# Reading a nanobody interface on a probable nicotinate-nucleotide adenylyltransferase

The target is a probable nicotinate-nucleotide adenylyltransferase from Prevotellaceae, a type of enzyme involved in making NAD.

Target sequence: MKPSSTPPQTHHIGIFGGSFNPVHLGHIALAKQLLEQTYLEEIWFVVSPLNPFKKEACDLLDNEKRLELTRLSLENEPGLIVSDFEFHLPKPSYTYRTLCELSATYPDKDFTLIMGADNWLSFAHWDHHEDILCRYPIMVYPRPHHIVDPATLPPHVTLTNTPLYPFNSTDIRHCIRQGMPIRSMVKPEIEAKVVDYYRQLFQQQGQ

Starting nanobody: QVQLVESGGGLVQPGRSLRLSCAASGYIVELGYLAWYRQAPGKQRELVASIILEDRINYADSVKGRFTISRDNGKNTVYLQMNSLKPEDTAVYYCNVKREKYWGQGTQVTVSS

Co-folded model of the target and the binder:
């Protein structure tokens, strides 16, 4: 018997979906903590594309720019990986479809869905939510004002003990609109690009 | 920070049982990769048992049917129940989480008459 446990490849992947408009230090701190505290070997930041059939909020940055900012933010973060997988799926892209296509594309990987408590509390309205529960473990992280009772959780759904991070993308966009600094809200390596990209976006809107 | 504290080792006669415990902090046992390894004097450390999720349990051939890995999520603790102990089970037993990344200090198990 071989005494070493040297796995040849990554098996367990967390799927952290979102618009990342933009990605911020809270996203990264949460993902790093989940990597440290669980069986997850990697976490994929799966960037959600713009919906071409829906009028978008005026402050949603282009897909490729959100992907670029996220990639740069994760450049020196081992095990955290940006993914454009949803960009290549039929629209609208629902989480169940994304998970099915990920599993079909990567049969050697096991996927776990990561979502906020706000999303968990509305999860029963998600497309094919029962199929997701049947096939995929779910990690629910705490969110302000969204209380999840651990006693109500079905099997394979776990509330994490991660802290409440005081960051959100809306505050960042608001700061840029008001000419206020965003230092300490995003990675330093993307700060200038974030300011430039959102200023350009707001100028296009006559702001 | 991940910390692991093993307990339950000792000196026992062949054929007897021991239960090792590993209390974890900074790691979620319910969502963990959990393992026990052992190292006998002059030998390399070897995997004894591992568990991930509810249904992915692995045992070394030398311990199958005698040892059982389990966990208590409420206590954030992983266990190794060791039955029918043999002198060749004598080793320092280490708790491991996150696929060889985090280790306890070890607990000595000695099986001799």
């Amino acid at each position: 018997m071989k005494p070493s446990s040297t796995p040849p490849q990554t098996h367990h992947i967390g799927i952290f979906g979102g618009s990342f408009n933009p990605v911020h230090l809270g996203h990264i701190a949460l993902a790093k903590q989940l990597l440290e505290q669980t069986y997850l070997e990697e976490i994929w930041f799966v960037v959600s594309p713009l919906n071409p059939f829906k009028k978008e909020a005026c402050d949603l940055l282009d897909n490729e720019k959100r992907l670029e900012l996220t990639r740069l933010s994760l450049e020196n973060e081992p095990g955290l990986i940006v993914s454009d997988f949803e960009f290549h799926l039929p629209k609208p892209s629902y989480t169940y479809r994304t998970l099915c296509e990920l599993s079909a594309t990567y049969p050697d990987k096991d996927f776990t869905l990561i979502m906020g408590a706000d999303n968990w509390l509305s999860f029963a309205h998600w497309d094919h939510h029962e199929d997701i529960l049947c096939r995929y473990p779910i990690m629910v992280y705490p969110r302000p004002h969204h209380i999840v009772d651990p006693a109500t959780l079905p099997p394979h759904v776990t509330l994490t003990n991660t802290p409440l991070y005081p960051f959100n993308s809306t505050d960042i966009r608001h700061c840029i609109r008001q000419g206020m600094p965003i230092r300490s809200m995003v990675k330093p390596e993307i700060e200038a690009k974030v300011v430039d990209y959102y200023r350009q976006l707001f100028q296009q809107q006559g702001q | 920070q991940v910390q692991l504290v093993e307990s339950g080792g000792g000196l026992v006669q062949p054929g007897r049982s021991l239960r090792l415990s590993c209390a974890a902090s900074g790691y979620i046992v319910e969502l963990g990769y959990l393992a026990w390894y052992r190292q006998a004097p002059g030998k390399q450390r070897e995997l004894v048992a591992s568990i991930i999720l509810e249904d992915r349990i692995n045992y070394a051939d030398s311990v199958k049917g005698r040892f059982t890995i389990s966990r208590d999520n409420g206590k954030n603790t992983v266990y190794l129940q060791m039955n029918s102990l043999k002198p060749e089970d004598t080793a320092v037993y280490y708790c491991n989480v996150k696929r060889e990344k985090y280790w306890g200090q070890g607990t000595q198990v000695t099986v001799s008459s």

The site includes a helix carrying target Leu35, Glu36 and Gln37, the following loop from Thr38 to Glu41, and neighbouring loops and strands bearing His11, His12, Pro137, His156 and Thr158. Numbering is sequential along each chain, without an antibody scheme.

All structures and outcomes here are a model's predictions, plausible but not verified by measurement. Each mutant is compared with the baseline, the best design so far, and every edit is in the nanobody.

## Leu31Gln

Q: What does Leu31Gln do in CDR1?

A: It is predicted to improve binding. Leu31 lies against target Thr38, Met139 and Thr158. Gln31 retains the Thr38 contact and the backbone hydrogen bond with target Tyr39, but lets go of the others.

The pose shifts: binder Tyr27 leaves Thr38, and Ile28 moves from target Gln37 to Asn161. Binder Leu53 and Asp55 reach target His156, with Asp55 forming a hydrogen bond. The benefit may come from this repositioning. The mutant becomes the baseline.

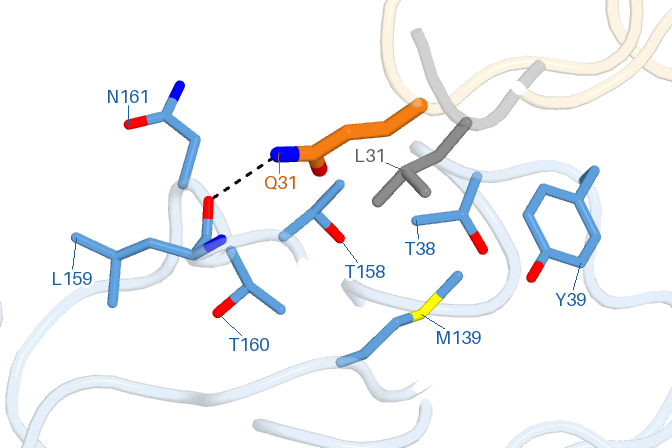
Leu31Gln near target Thr38, Tyr39, Met139 and Thr158, with the old side chain gray, the new one orange and target residues blue. Dashes in these pictures mark polar contacts in a single prediction; a bond that most other predictions lack is treated as absent in the text.

## Glu100Gly

Q: How does Glu100Gly in CDR3 fare?

A: This mutant is expected to be a much weaker binder, and the model cannot place it reliably. Glu100 has no lasting contact with the target, so contacts do not explain the result. The baseline stands.

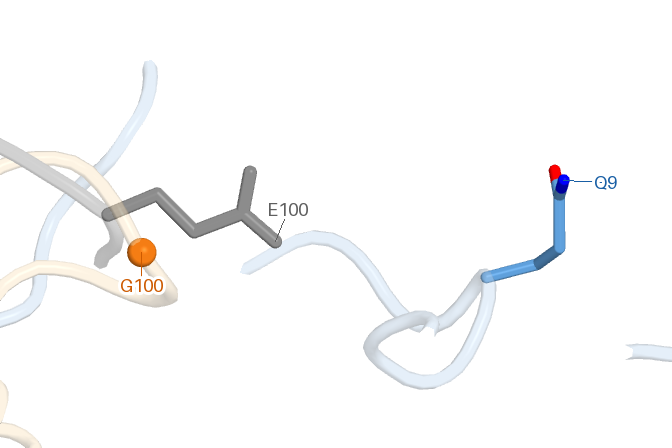
Glu100Gly, shown with target Gln9.

## Ile57Thr/Arg99Gln

Q: What follows from Ile57Thr/Arg99Gln, in CDR2 and CDR3?

A: The pair is expected to help. Arg99 forms a salt bridge with target Glu41 and hydrogen bonds to Gln9 and the Thr10 backbone. Gln99 gives these up, still rests against Glu41, and bonds to the Tyr39 backbone. Its shorter, neutral side chain may suit that loop.

Position 57 has no steady contact before or after, but the edits are not tested separately, so neither can claim the gain. Both are carried forward.

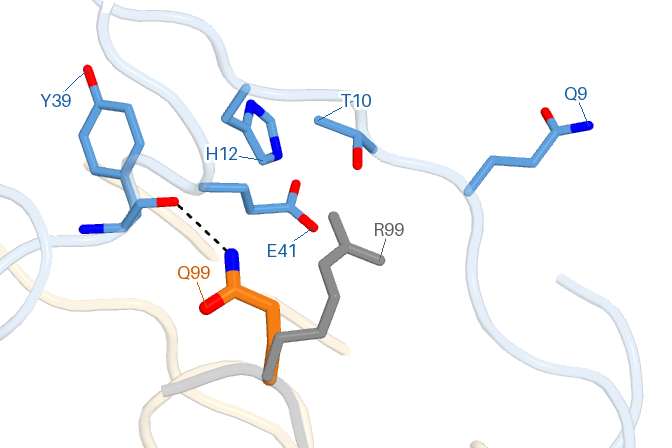
Arg99Gln among target Gln9, Thr10, Tyr39 and Glu41.

## Gly32Ser/Arg56Phe

Q: What about Gly32Ser/Arg56Phe, in CDR1 and CDR2?

A: Together they are predicted to impair binding severely, leaving no dependable pose. In the baseline, Gly32 grazes target Thr38 and Tyr39, while Arg56 lies against Pro137. A rigid aromatic ring may fit poorly where the flexible arginine sits, though either edit could be responsible. Neither is kept.

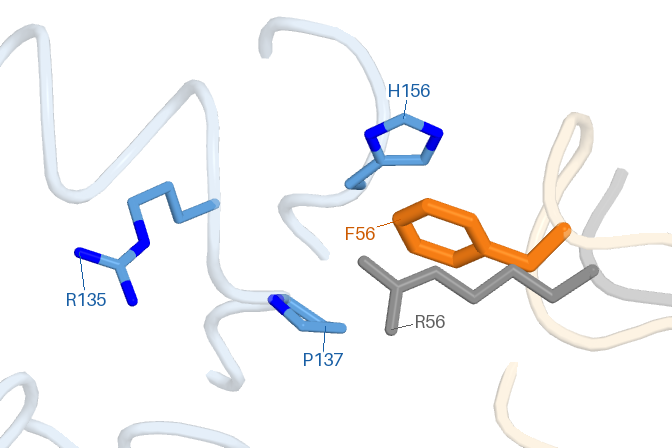
Arg56Phe beside target Arg135, Pro137 and His156.

## Gln31Lys/Asp55Ser/Lys98Glu/Tyr102Trp

Q: Where does Gln31Lys/Asp55Ser/Lys98Glu/Tyr102Trp lead?

A: It is expected to hurt badly, and no convincing complex emerges. In the baseline, Gln31 pairs with the target Tyr39 backbone, Asp55 bonds to His156 and Tyr102 bonds to Glu36.

Binder Lys98 hydrogen-bonds to the backbone of target Leu35, Thr38 and Leu40. Carbonyl oxygens near a helix end welcome a positive donor and would repel glutamate. That makes Lys98Glu a plausible, unproven culprit. The baseline stays.

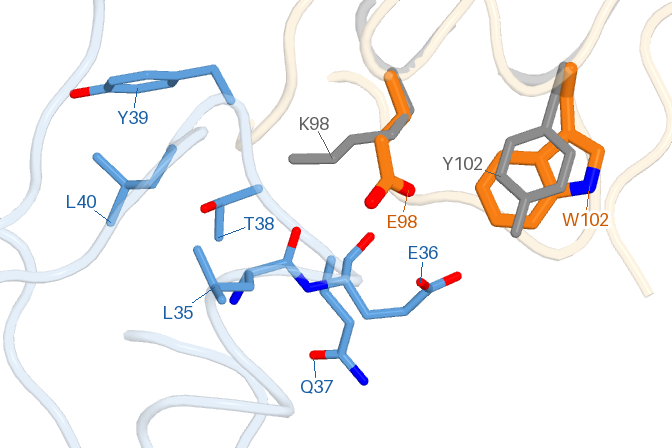
Lys98Glu and Tyr102Trp laid onto the baseline pose, near target Leu35, Glu36, Thr38 and Leu40.

## Gly32Ser/Asn58Lys/Glu100Gly/Lys101Arg

Q: What happens with Gly32Ser/Asn58Lys/Glu100Gly/Lys101Arg?

A: The mutant is expected to be a stronger binder. Lys58 hydrogen-bonds to target His11, where the shorter Asn58 has no steady partner. Arg101 preserves the salt bridge to target Glu36. Ser32 only brushes Gln37, Thr38 and Tyr39, and Gly100 makes no lasting contact.

Elsewhere, binder Tyr27 bonds to the Glu36 backbone, Gln31 bonds to the Leu159 backbone and Arg56 settles against His156, while Ile28 leaves Asn161. The added hydrogen bonds may explain the gain, but no single edit is isolated. Both Gly32Ser and Glu100Gly appear in earlier losing mutants, so context matters. All four enter the baseline.

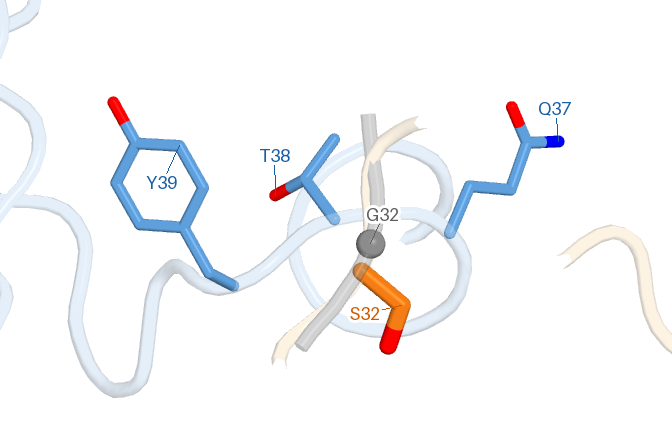
Gly32Ser next to target Gln37, Thr38 and Tyr39.

## Arg56Ile/Lys58Asn/Gln99Arg/Arg101Lys

Q: How does Arg56Ile/Lys58Asn/Gln99Arg/Arg101Lys compare?

A: Binding is predicted to be about unchanged. Ile56 still touches target His156 but loses the hydrogen bond to it and the Pro137 contact. Asn58 loses the bond to His11. Arg99 trades the Tyr39 backbone for that of Thr10 and restores the Glu41 salt bridge, while Lys101 keeps the bridge to Glu36. Binder Tyr27 also meets target Gln37. Gains and losses may cancel, and the baseline is retained.

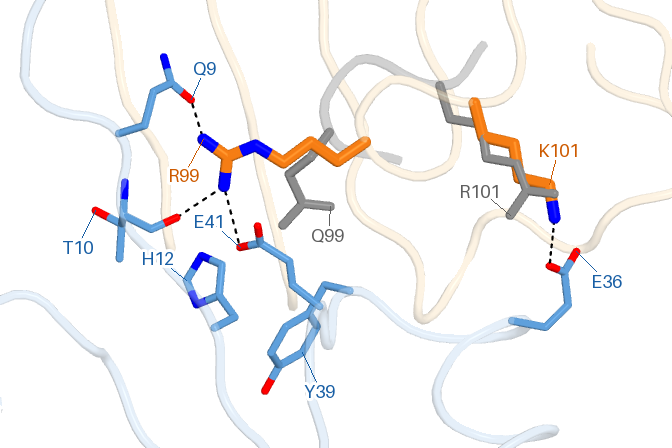
Gln99Arg and Arg101Lys with target Thr10, Glu36, Tyr39 and Glu41.

## Ile52Arg/Leu53Phe/Arg56Ser/Tyr102Ser

Q: What is the effect of Ile52Arg/Leu53Phe/Arg56Ser/Tyr102Ser?

A: A much weaker binder is expected, with no reliable placement. Baseline Ile52 and Leu53 sit against target Tyr39, and Leu53 also meets Pro137 and His156. Charge and bulk could disturb this hydrophobic patch, while the short serines may miss His156 and Glu36. The causes cannot be separated, and the edits are dropped.

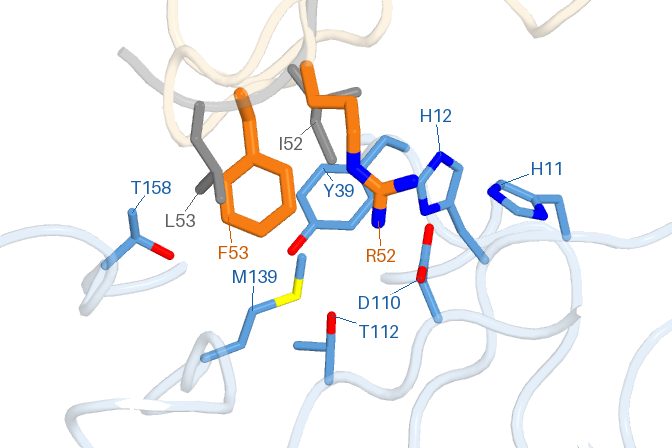
Leu53Phe and Ile52Arg laid onto the baseline pose, near target His12, Tyr39, Met139 and Thr158.

## Tyr27Thr/Arg101Ser

Q: What does Tyr27Thr/Arg101Ser bring?

A: It is predicted to impair binding greatly, and the pose becomes uncertain. Both original residues engage target Glu36: Tyr27 lies against it and bonds to its backbone, while Arg101 pairs with its charge. Small, neutral replacements probably lack the reach and charge to do the same. The baseline holds.

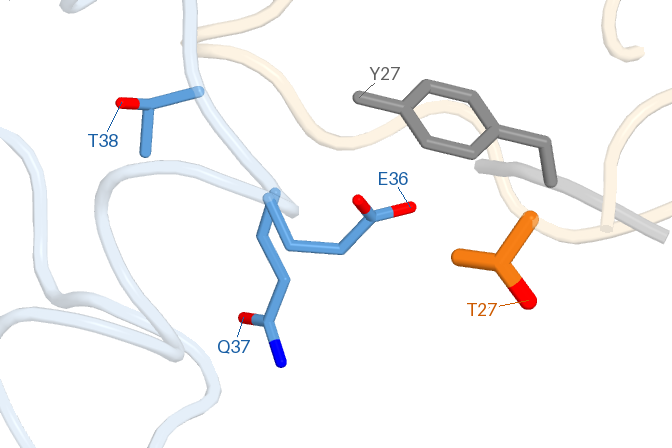
Tyr27Thr laid onto the baseline pose, beside target Glu36, Gln37 and Thr38.

## Arg56Lys

Q: What does Arg56Lys do in CDR2?

A: This edit is expected to hurt. Lys56 keeps the charge and still touches target His156, but loses the hydrogen bond to it and the Pro137 contact. New packing of binder Asp55 against His156 apparently does not compensate.

Arginine's broad, flat end seems to offer more here than charge alone. Ile56 loses the same contacts in a mutant predicted to be level, where accompanying edits may mask the cost. Arg56 stays.

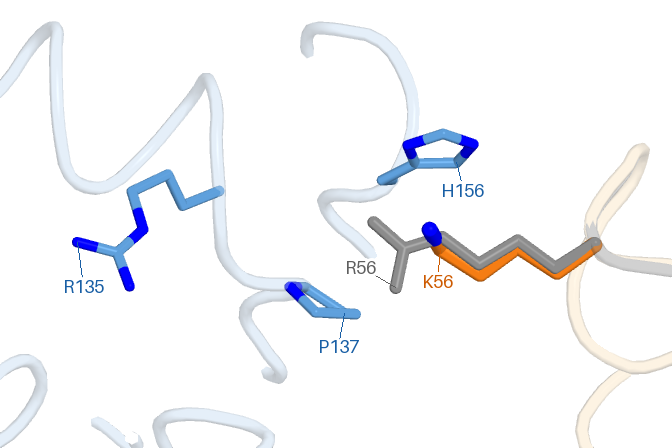
Arg56Lys near target Arg135, Pro137 and His156.

## Ile52Leu/Lys58Leu

Q: How does Ile52Leu/Lys58Leu, within CDR2, turn out?

A: The prediction is severely impaired binding, without a trustworthy pose. Leucine's side chain cannot reproduce the hydrogen bond from Lys58 to target His11. That bond is also absent from the level Asn58 mutant, so suspicion falls partly on Leu52, which branches differently from isoleucine and may fit Tyr39 poorly. Both edits are discarded.

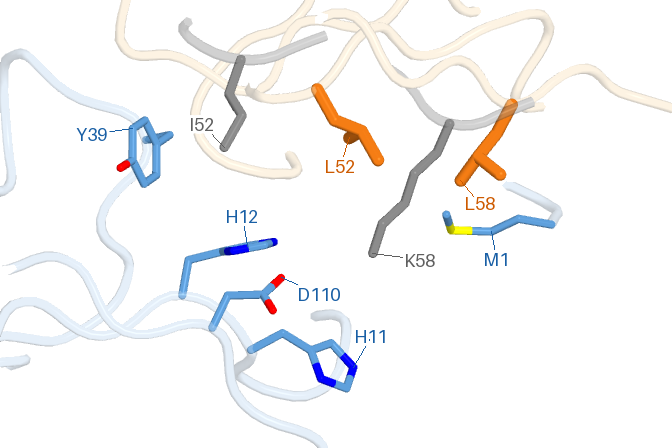
Ile52Leu and Lys58Leu with target His11, His12 and Tyr39.

## Gln31Leu/Ile52Met/Arg101Lys/Tyr102Asn

Q: What comes of Gln31Leu/Ile52Met/Arg101Lys/Tyr102Asn?

A: These edits are expected to hurt considerably, and the model finds no firm arrangement. Leucine's side chain cannot bond to the target Leu159 backbone as glutamine's can. Met52 changes the shape facing Tyr39, and Asn102 may be too short to reach Glu36. Lys101 is less suspect, since it bridges to Glu36 in earlier designs. The baseline remains.

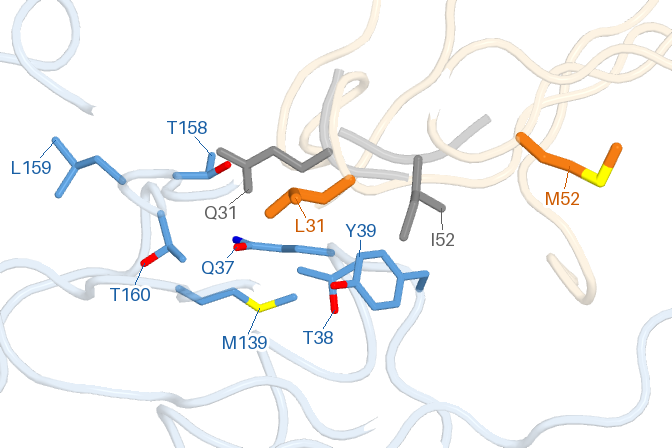
Gln31Leu and Ile52Met near target Thr38, Tyr39, Thr158 and Leu159.

## Ser32Glu/Ile52Phe/Leu53Ile/Lys58Asn

Q: And Ser32Glu/Ile52Phe/Leu53Ile/Lys58Asn?

A: This mutant is expected to be a far weaker binder, with its placement unresolved. Glu32 brings size and charge where serine just skims target Gln37, Thr38 and Tyr39. Phe52 and Ile53 reshape the surface facing Tyr39, and Asn58 probably falls short of His11. Crowding around Tyr39 is one possible cause. Nothing is carried forward.

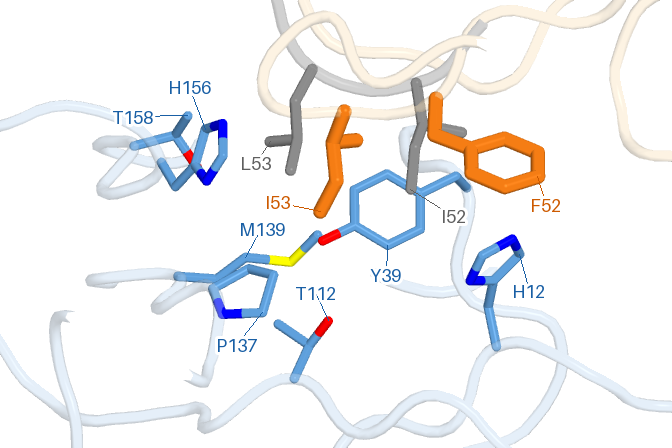
Ile52Phe and Leu53Ile laid onto the baseline pose, around target Tyr39, Pro137 and His156.

## Ser32Ala/Ile52Val/Gln99Arg/Arg101Lys

Q: What is the outcome of Ser32Ala/Ile52Val/Gln99Arg/Arg101Lys?

A: It is predicted to impair binding sharply. Ala32 makes the same light contacts as serine, Val52 touches target His12 as well as Tyr39, and Lys101 keeps the Glu36 salt bridge. Arg99 bridges to Glu41 but loses the Tyr39 backbone bond. Binder Arg56 no longer packs against His156, while Tyr27, Gln31 and Lys98 gain packing on Gln37, Thr158 and Glu36, respectively.

These contacts hardly explain so large a drop. Arg99 and Lys101 also occur in the level mutant, which points tentatively to Ala32 or Val52. The baseline is unchanged.

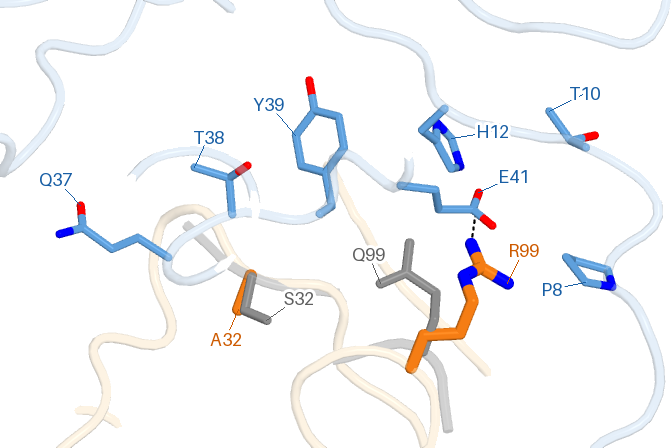
Gln99Arg and Ser32Ala with target Gln37, Thr38, Tyr39 and Glu41.

## Asp55Ile

Q: How does Asp55Ile in CDR2 fare?

A: A weaker binder is expected. Asp55 hydrogen-bonds to target His156, whereas Ile55 only rests against it. Binder Leu53 loses its packing on Pro137 and Arg56 its packing on His156, although Ile52 gains His12. The polar bond may help position the whole loop. Asp55 is kept.

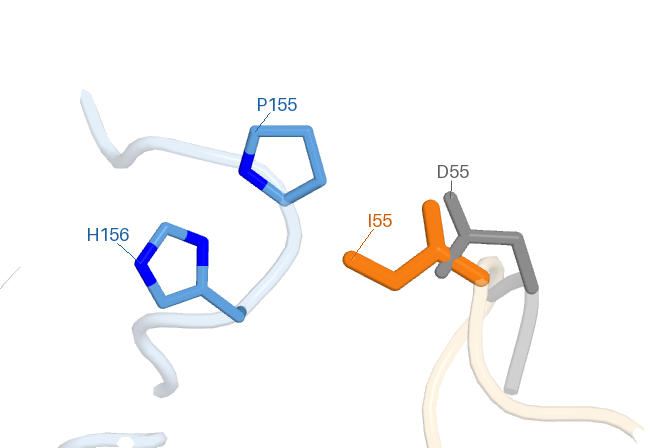
Asp55Ile beside target Pro155 and His156.

## Ile52Leu/Arg101Lys

Q: What happens with Ile52Leu/Arg101Lys?

A: The pair is expected to hurt greatly, yielding no credible pose. In the baseline, Ile52 lies against target Tyr39 and Arg101 bridges to Glu36. Lysine makes that bridge in other designs, so Leu52 is the likelier cause, perhaps through altered packing. Neither edit is adopted.

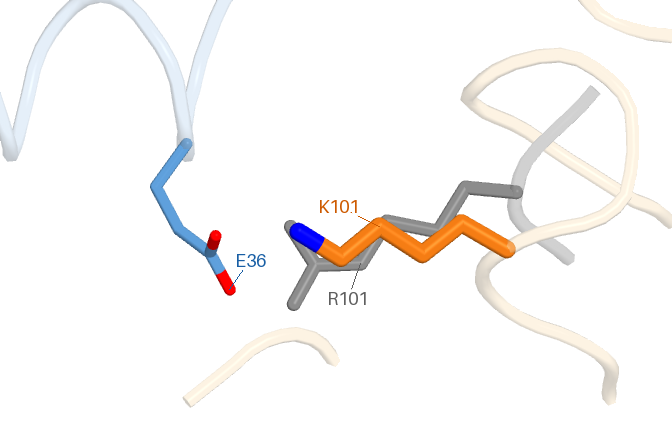
Arg101Lys with target Glu36.

## Tyr27His/Arg101Tyr

Q: What does Tyr27His/Arg101Tyr do?

A: Binding is predicted to be heavily impaired, and the model settles on no clear complex. His27 is shorter than the tyrosine that bonds to the target Glu36 backbone, and neutral Tyr101 cannot form a salt bridge. The hold on Glu36 probably suffers, though the edits' shares are unknown. The baseline stands.

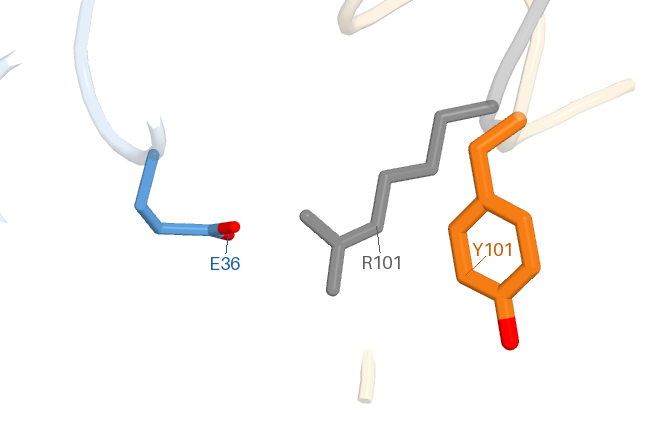
Arg101Tyr laid onto the baseline pose, next to target Glu36.

## The resulting design

The best design is Leu31Gln/Gly32Ser/Ile57Thr/Asn58Lys/Arg99Gln/Glu100Gly/Lys101Arg. It is expected to be a much stronger binder than the starting nanobody, and its interface is modelled with confidence.

Final nanobody: QVQLVESGGGLVQPGRSLRLSCAASGYIVEQSYLAWYRQAPGKQRELVASIILEDRTKYADSVKGRFTISRDNGKNTVYLQMNSLKPEDTAVYYCNVKQGRYWGQGTQVTVSS

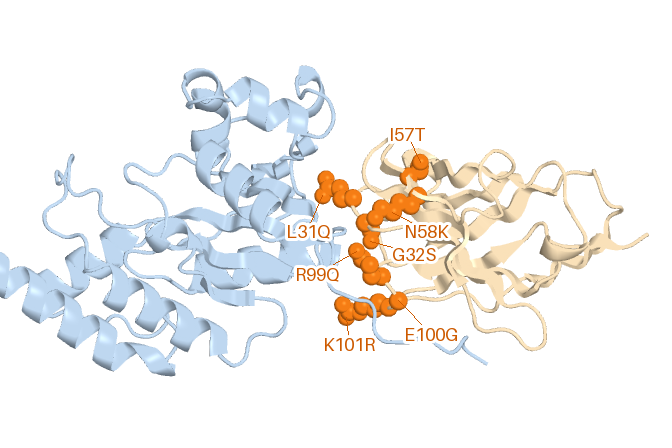
The final complex, with the target pale blue, the binder pale orange and side chains that differ from the start as orange spheres.

## What this target wants from a binder

Around target Leu35 to Glu41, the predictions favor polar partners. Binder Lys98 and Gln99 bond to the backbone, and Gln31 links Tyr39 with Leu159. Target Glu36 is held by Tyr27, Tyr102 and a positive residue at binder position 101, either arginine or lysine.

At target Tyr39, they favor hydrophobic packing from binder Tyr33, Ile52 and Leu53, with a small residue nearby at 32. Every mutant that replaces Ile52 is predicted to be far weaker, although none changes it alone.

At target His156, they favor hydrogen bonds from binder Glu54, Asp55 and Arg56, with single edits supporting the last two. Binder Lys58 adds a bond to target His11 that appears less essential.

The predictions argue against a hydrophobic residue at binder position 55 and lysine at 56. On the less direct evidence of combined edits, they also disfavor reshaping position 52, reversing the charge at 98 and removing the charge at 101.